# Side-chain requirements of a nanobody interface with a STAS-like domain

This site on a STAS-like domain-containing protein from Paenibacillus posed a mixed chemical problem. Hydrophobic side chains and a strand's backbone lay among helices bearing both acidic and basic residues, so a binder had to cover nonpolar surface while accommodating the surrounding charges. All structures were predicted, and each effect on binding was judged from a model's assessment of the interface, not from experiment.

Target sequence: MEIKIQNIVGDNCITREDGQKVYELIFPLLQRKDVVTLDFNNIGVFTSPFLNSAIGPLFKDFSREELREQLLFVNINSVGKSLMKIVIENSSRYYSDEKFRKVHDDILSENEDDGEEN

Starting nanobody: QVQLQESGGGLVQAGGSLRLSCAASGGIFSLRIMGWFRQAPGKEREFVAASVRSGGSTYYADSVRGRFTISRDNAKNTVYLEMNSLKPEDTAVYYCAAENEPWFILNDADQYGFWGQGTQVTVSS

In silico complex, binder last:
């Protein structure tokens, strides 16, 4: 399924609020195991707040492998590509570490060295 | 090491058809994305089409949409490009490309880690 980002947010990917709109549109599609292609054609400006709110929270509910299989991109300009790479790496690490830390903290109070979650 | 080998290029008259093939060999496979790029003399390499293994999704450059069809045989790790209604501006070296990395931008050549040597397609008027 192809989604044209310009139709959702206009010519620029700037605000967290617009990023949230994209997240809310794609989340249920990913839950259904749909392959989603995000088309950034005609997007001139990208920001980290936009990409962090559109893409970052997906790592809370989907594994890296699930998103690798289901979430694809086209027509991202050079700035957007650089920012997307950073957002994906940071979000993947953040939510993996958060899950790991919660499990690890609970287990470490019992002197167990076991990071099985993630 | 993964190796990609193109075939099926040649000389054809405008309005004609060609079918390109690209076979992947020499490695362990789960090539998630296979696609085609082309480069005309004096121009930058441009995206033509991609096929995603999961869900059978395809994506086309606007300049070829409706005229070209990409397909793949996952059992053979082979991708095909059926090229119809060819125009002189389709003249280029056509490159097969493939990638397994996550977070993929389908029409960005820098994202593809595996490349063939190219096959020449020449469309005469």

Numbering ran sequentially along each chain, without an antibody scheme. Initially, the nanobody's CDR3 ran along target Leu72 to Asn75 and set its Trp103 against the helices, with CDR1 and CDR2 alongside. Each mutant was compared with the parent sequence, the best design up to that point, and its edits were retained only if it improved on that design.

## 1. Y59F + N100F

This mutant was predicted to bind worse. In CDR2, Tyr59 had rested on target Glu2 and Val74 and hydrogen-bonded to Asn75, while Asn100 in CDR3 had made a backbone hydrogen bond with target Arg68. No reliable pose emerged, so either the missing hydroxyl or the added ring could have been responsible.

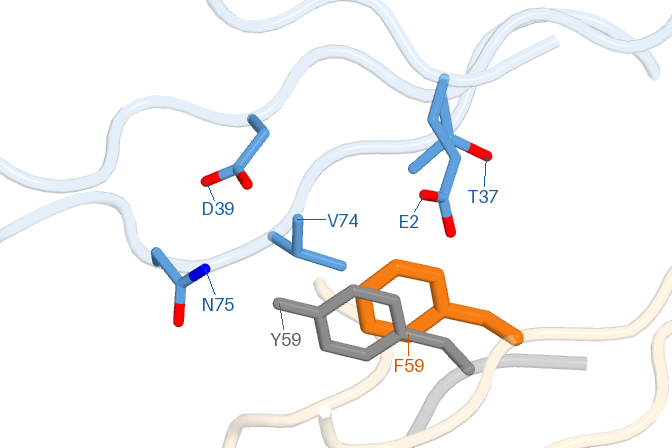
Y59F near target Glu2, Val74 and Asn75, with the old side chain gray, the new one orange and target residues blue. Only one of the repeated predictions is pictured each time, with dashes for its possible hydrogen bonds; the text goes by what most predictions agree on, which may be fewer bonds.

## 2. R32K + D108K

The modelled interface deteriorated sharply, and the binder could not be placed with confidence. Its Arg32 (CDR1) had formed a salt bridge with target Glu69, and its Asp108 (CDR3) another with target Lys81. Lysine kept the first charge but reversed the second, plausibly turning attraction into repulsion.

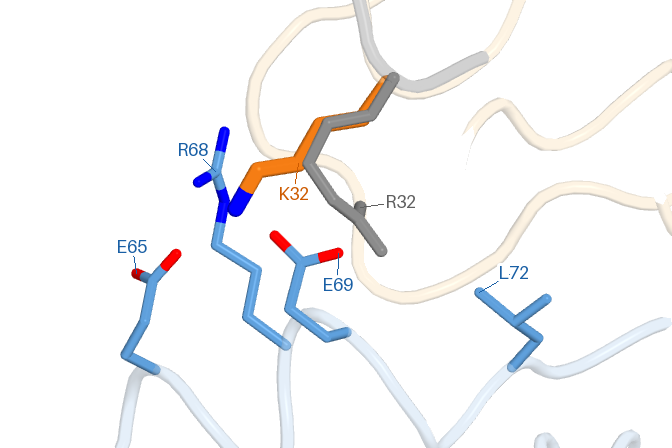
R32K, overlaid on the parent's pose, near target Arg68 and Glu69.

## 3. S54N + S57G

These CDR2 edits left predicted binding essentially unchanged. Ser54's hydrogen bond to target Glu69 disappeared, and neither new residue held a steady contact. The pose shifted, bringing binder Phe47 onto target Val74 and binder Tyr59 within hydrogen-bonding reach of target Thr37, which may have compensated.

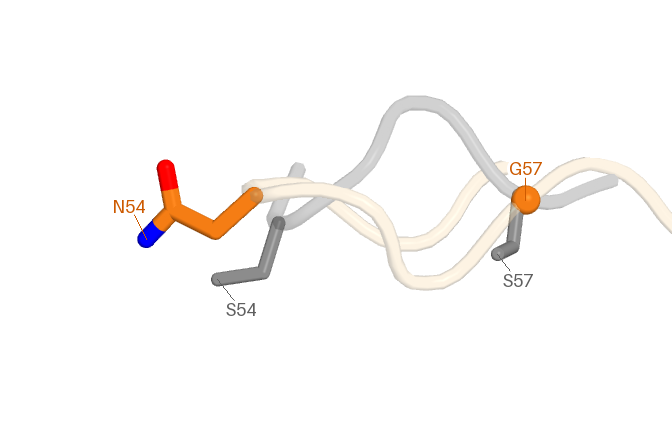
S54N + S57G, with the old binder overlaid on the new pose and no target residue close enough to draw.

## 4. S54Y + Y59V

Together, these edits were predicted to weaken binding. They replaced a small hydrogen-bonding partner of target Glu69 with a bulky ring and shortened the side chain covering target Val74. The pose was too uncertain to separate their effects.

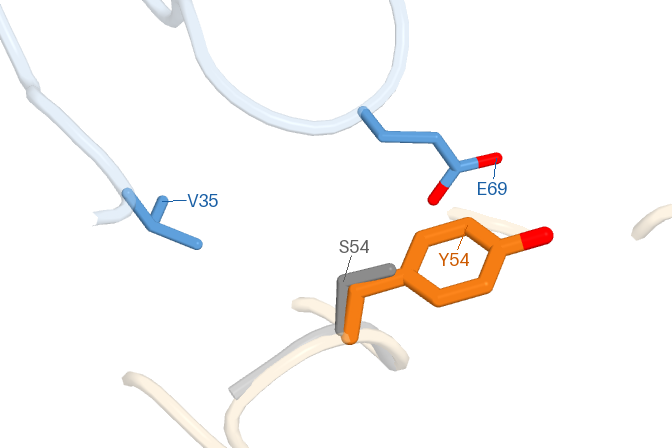
S54Y, overlaid on the parent's pose, near target Val35 and Glu69.

## 5. S54G + P102R

The modelled interface held roughly steady. Gly54 made no lasting contact, and Arg102, replacing a CDR3 proline that had leaned on target Arg68, approached the like-charged target Arg64. Binder Trp103 exchanged target Phe59, Leu67 and Arg68 for Lys85. Ser54's hydrogen bond again appeared dispensable.

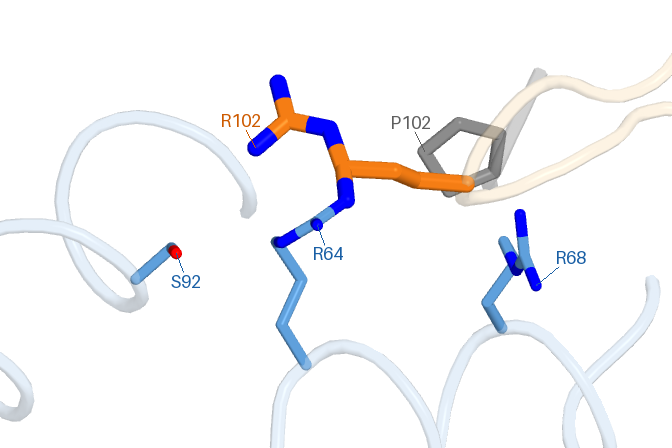
P102R near target Arg64, Arg68 and Ser92.

## 6. R32Q + Y59N

This mutant was predicted to bind much worse and had no dependable pose. Neutral glutamine could not reproduce Arg32's salt bridge with target Glu69, and asparagine offered less nonpolar surface to target Val74 than Tyr59 had. Either loss might have mattered.

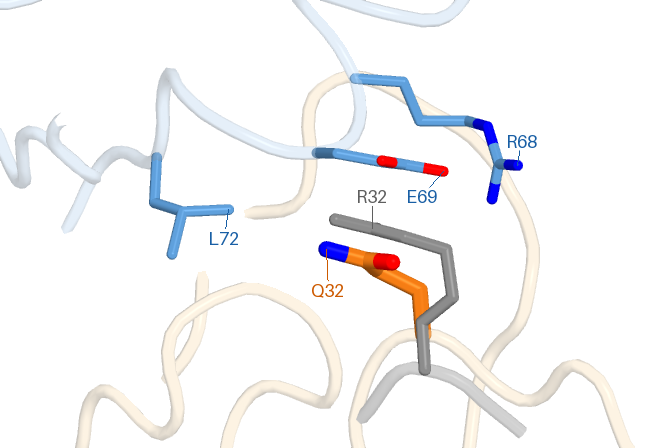
R32Q near target Arg68, Glu69 and Leu72.

## 7. F104T + L106Y

Predicted binding weakened greatly, leaving the pose unresolved. Both original CDR3 residues had paired their backbones with target Phe73, and Leu106 had also covered target Leu72 and Val74. A tyrosine there may have been too large to allow such close pairing, although threonine could have contributed.

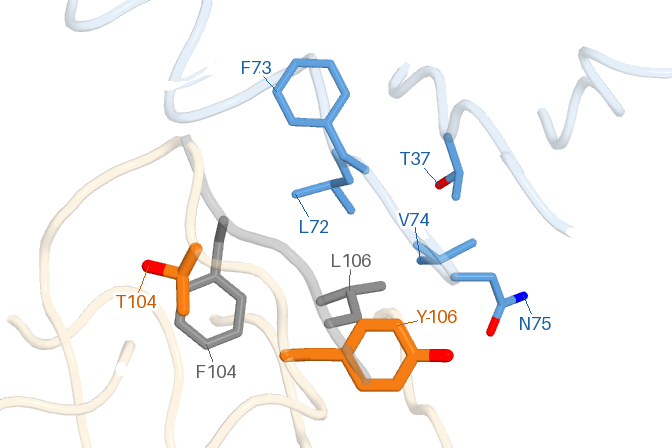
F104T + L106Y near target Leu72, Phe73 and Val74.

## 8. E101R + D110L

The modelled interface deteriorated severely, with no trustworthy pose. In CDR3, Glu101 and Asp110 had only grazed target Arg68 and Lys81, respectively, so direct contacts explained little. Removing two negative charges and adding a positive one near these basic residues was probably electrostatically unfavorable.

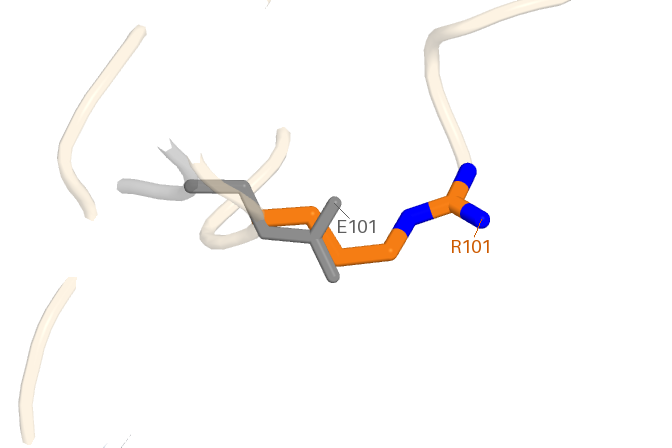
E101R, with no target residue close enough to draw.

## 9. Y59L + I105P

This mutant was predicted to bind about as well as the parent sequence. Leu59 made no steady contact, and Pro105 in CDR3 lay on target Val74 in place of Phe73, Ile76 and Lys81. The pose shifted: binder Trp103 paired with target Phe73's backbone, and binder Glu101 formed a salt bridge with target Arg64. Tyr59 was thus replaceable, at least in this arrangement.

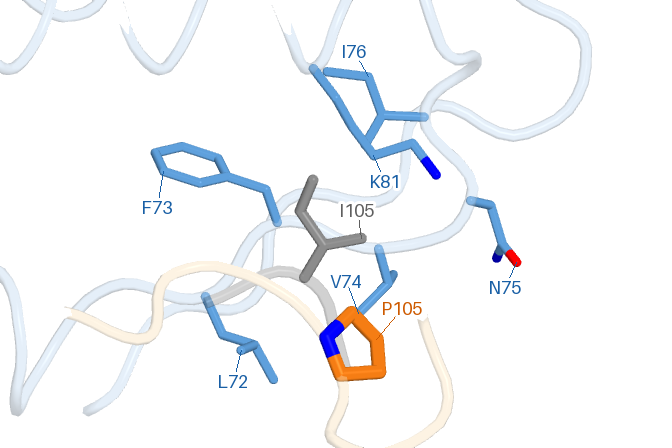
I105P near target Phe73, Val74, Ile76 and Lys81.

## 10. R32L + V52I

Predicted binding scarcely changed. Leu32 rested against target Arg68 and Glu69, while Ile52 in CDR2 preserved valine's contact with target Leu72. Losing Arg32's salt bridge may have been offset by relieving its repulsion from target Arg68. The earlier setbacks therefore did not establish a need for arginine here.

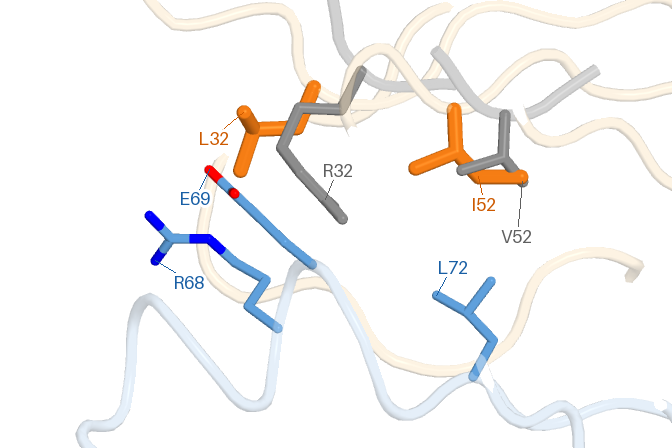
R32L + V52I near target Arg68, Glu69 and Leu72.

## 11. L31D + F104P

These edits were predicted to strengthen binding greatly, and the mutant became the parent sequence. Position 31 in CDR1 had no steady contact before or after, and Pro104, which lacks an amide hydrogen, gave up the backbone bond to target Phe73. Elsewhere, binder Arg32 left target Arg68 and Glu69, while Arg68 gained a salt bridge from binder Glu99 and a backbone hydrogen bond from binder Pro102. Proline may have stiffened CDR3 favorably, or aspartate suited the basic surroundings; neither was tested alone.

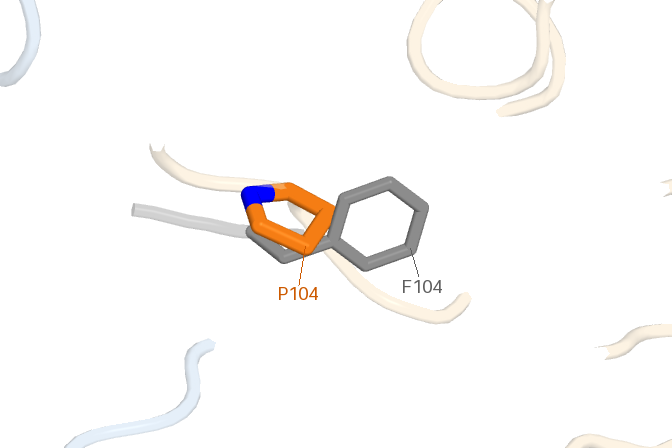
F104P, with no target residue close enough to draw.

## 12. S54I + I105V

The modelled interface improved, and both edits were carried forward. Position 54 remained without steady contact, while the smaller Val105 released target Phe73 but kept Val74, Ile76 and Lys81. Binder Glu101 gained a salt bridge with target Lys85 as binder Arg53 lost one with target Glu69. New CDR2 contacts with target Val35 and Thr37 suggested that the benefit came from a subtle reseating.

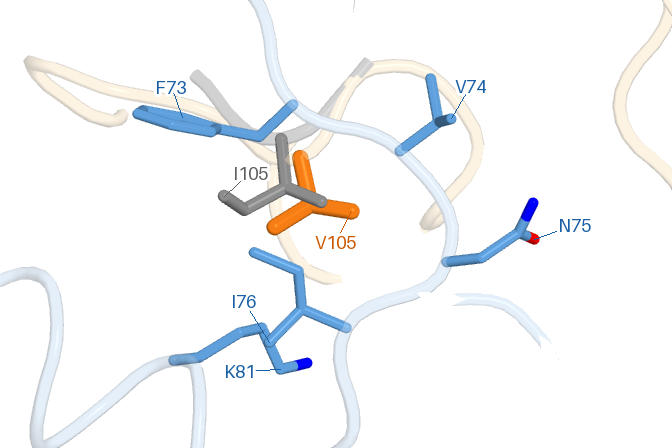
I105V near target Phe73, Val74, Ile76 and Lys81.

## 13. W103I + P104S

This mutant was predicted to bind worse. Trp103 had spanned target Phe59, Arg64, Arg68, Phe73 and Ile88, whereas Ile103 reached Met84, Lys85 and Ile88. Ser104 hydrogen-bonded to the backbones of target Arg68 and Phe73, but the recent CDR2 contacts vanished. Those added bonds apparently could not make up for losing the broad indole ring, the proline's rigidity, or both.

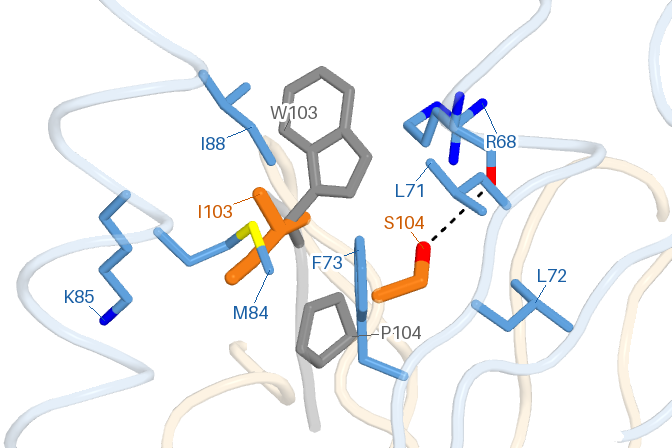
W103I + P104S near target Arg68, Phe73, Met84 and Ile88.

## 14. Y59K + L106F

Predicted binding fell steeply, and no credible pose remained. Lysine replaced the ring lying on target Glu2, Thr37 and Val74, while phenylalanine enlarged the side chain over target Leu72 and Val74. As with Tyr106, crowding at the strand was a plausible cause, though not an isolated one.

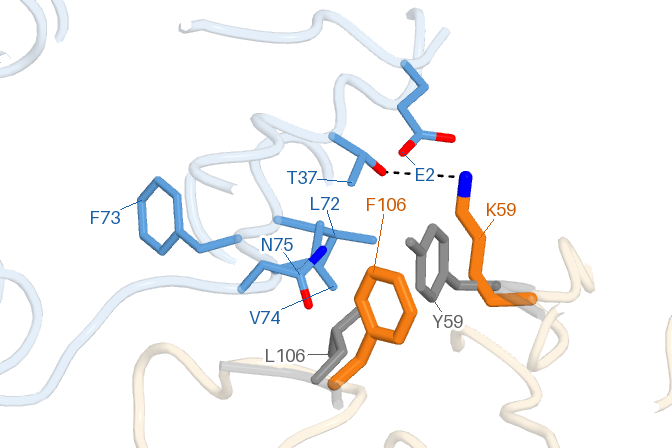
Y59K + L106F near target Glu2, Thr37, Leu72 and Val74.

## 15. F29I + Q111D

This mutant was predicted to bind better and replaced the parent sequence. Position 29 in CDR1 had no steady contact with either side chain. In CDR3, Gln111 had merely brushed target Lys81, but Asp111 packed against it and formed a salt bridge, while binder Asp110 lost its own. A better-placed carboxylate may explain the gain, although an indirect effect of Ile29 remained possible.

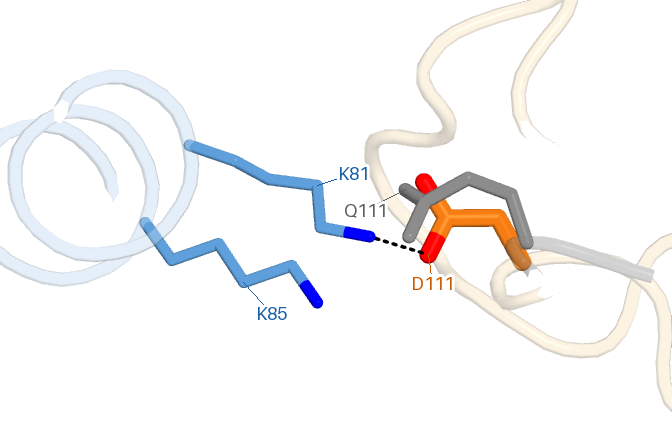
Q111D near target Lys81 and Lys85.

## 16. P102E + L106I

The modelled interface was neither better nor worse. Glu102 traded proline's backbone bond with target Arg68 for packing against it and a salt bridge with target Arg64, which binder Trp103 stopped touching. Ile106 kept all of leucine's contacts, suggesting tolerance for an aliphatic side chain of equal size.

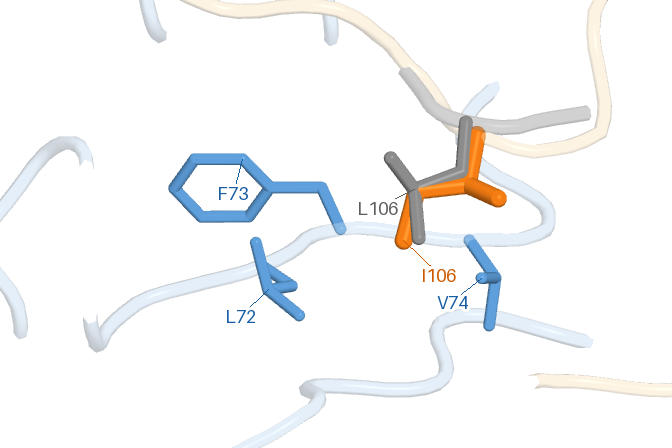
L106I near target Leu72, Phe73 and Val74.

## 17. L106F + D108E

These edits were predicted to weaken binding drastically, and the pose became uncertain. Glutamate preserved the charge facing target Lys81 but lengthened its reach. Position 106, over target Leu72 and Val74, was the likelier cause, since aromatics there had fared badly with every partner edit.

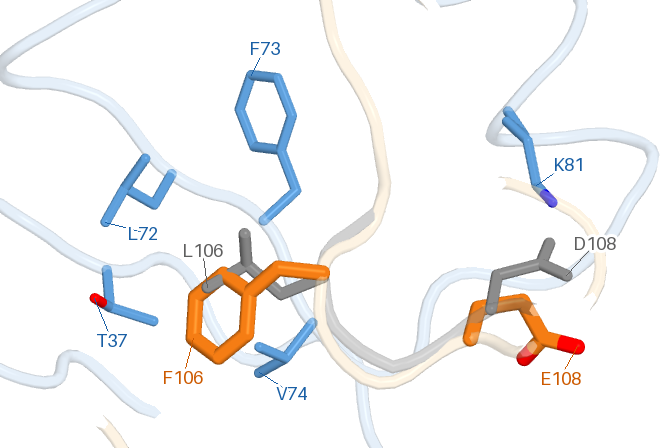
L106F + D108E near target Leu72, Val74 and Lys81.

## What the predictions favored

The best design was mutant 15, carrying F29I + L31D + S54I + F104P + I105V + Q111D. It had a confidently modelled interface and was predicted to bind far better than the starting nanobody.

Final sequence: QVQLQESGGGLVQAGGSLRLSCAASGGIISDRIMGWFRQAPGKEREFVAASVRIGGSTYYADSVRGRFTISRDNAKNTVYLEMNSLKPEDTAVYYCAAENEPWPVLNDADDYGFWGQGTQVTVSS

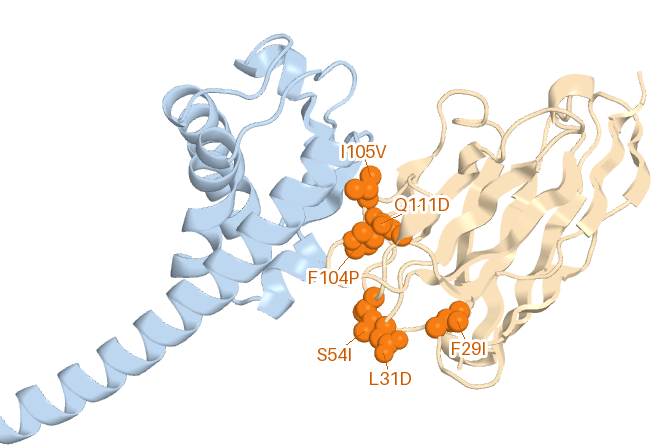
The final complex, with the target pale blue, the binder pale orange and side chains differing from the start as orange spheres.

Because all edits came in pairs, individual preferences remained inferences. The predictions favored an interface carried by CDR3: a large aromatic at binder position 103 against target Phe59, Leu67 and Ile88, proline at 104, and valine at 105 against target Val74 and Ile76. Binder position 106 suited leucine or isoleucine, with its backbone paired to target Phe73, and binder Asn107 supplied hydrogen bonds to target Asn75. Binder Val52 and Tyr59 covered target Leu72 and Val74 from CDR2.

Around this core, the models favored acidic side chains, with binder Glu101 facing target Lys85 and binder Asp108 and Asp111 facing target Lys81. The changes to avoid were aromatics at 106, a smaller side chain at 103, loss or reversal of those negative charges and, less certainly, replacement of Tyr59.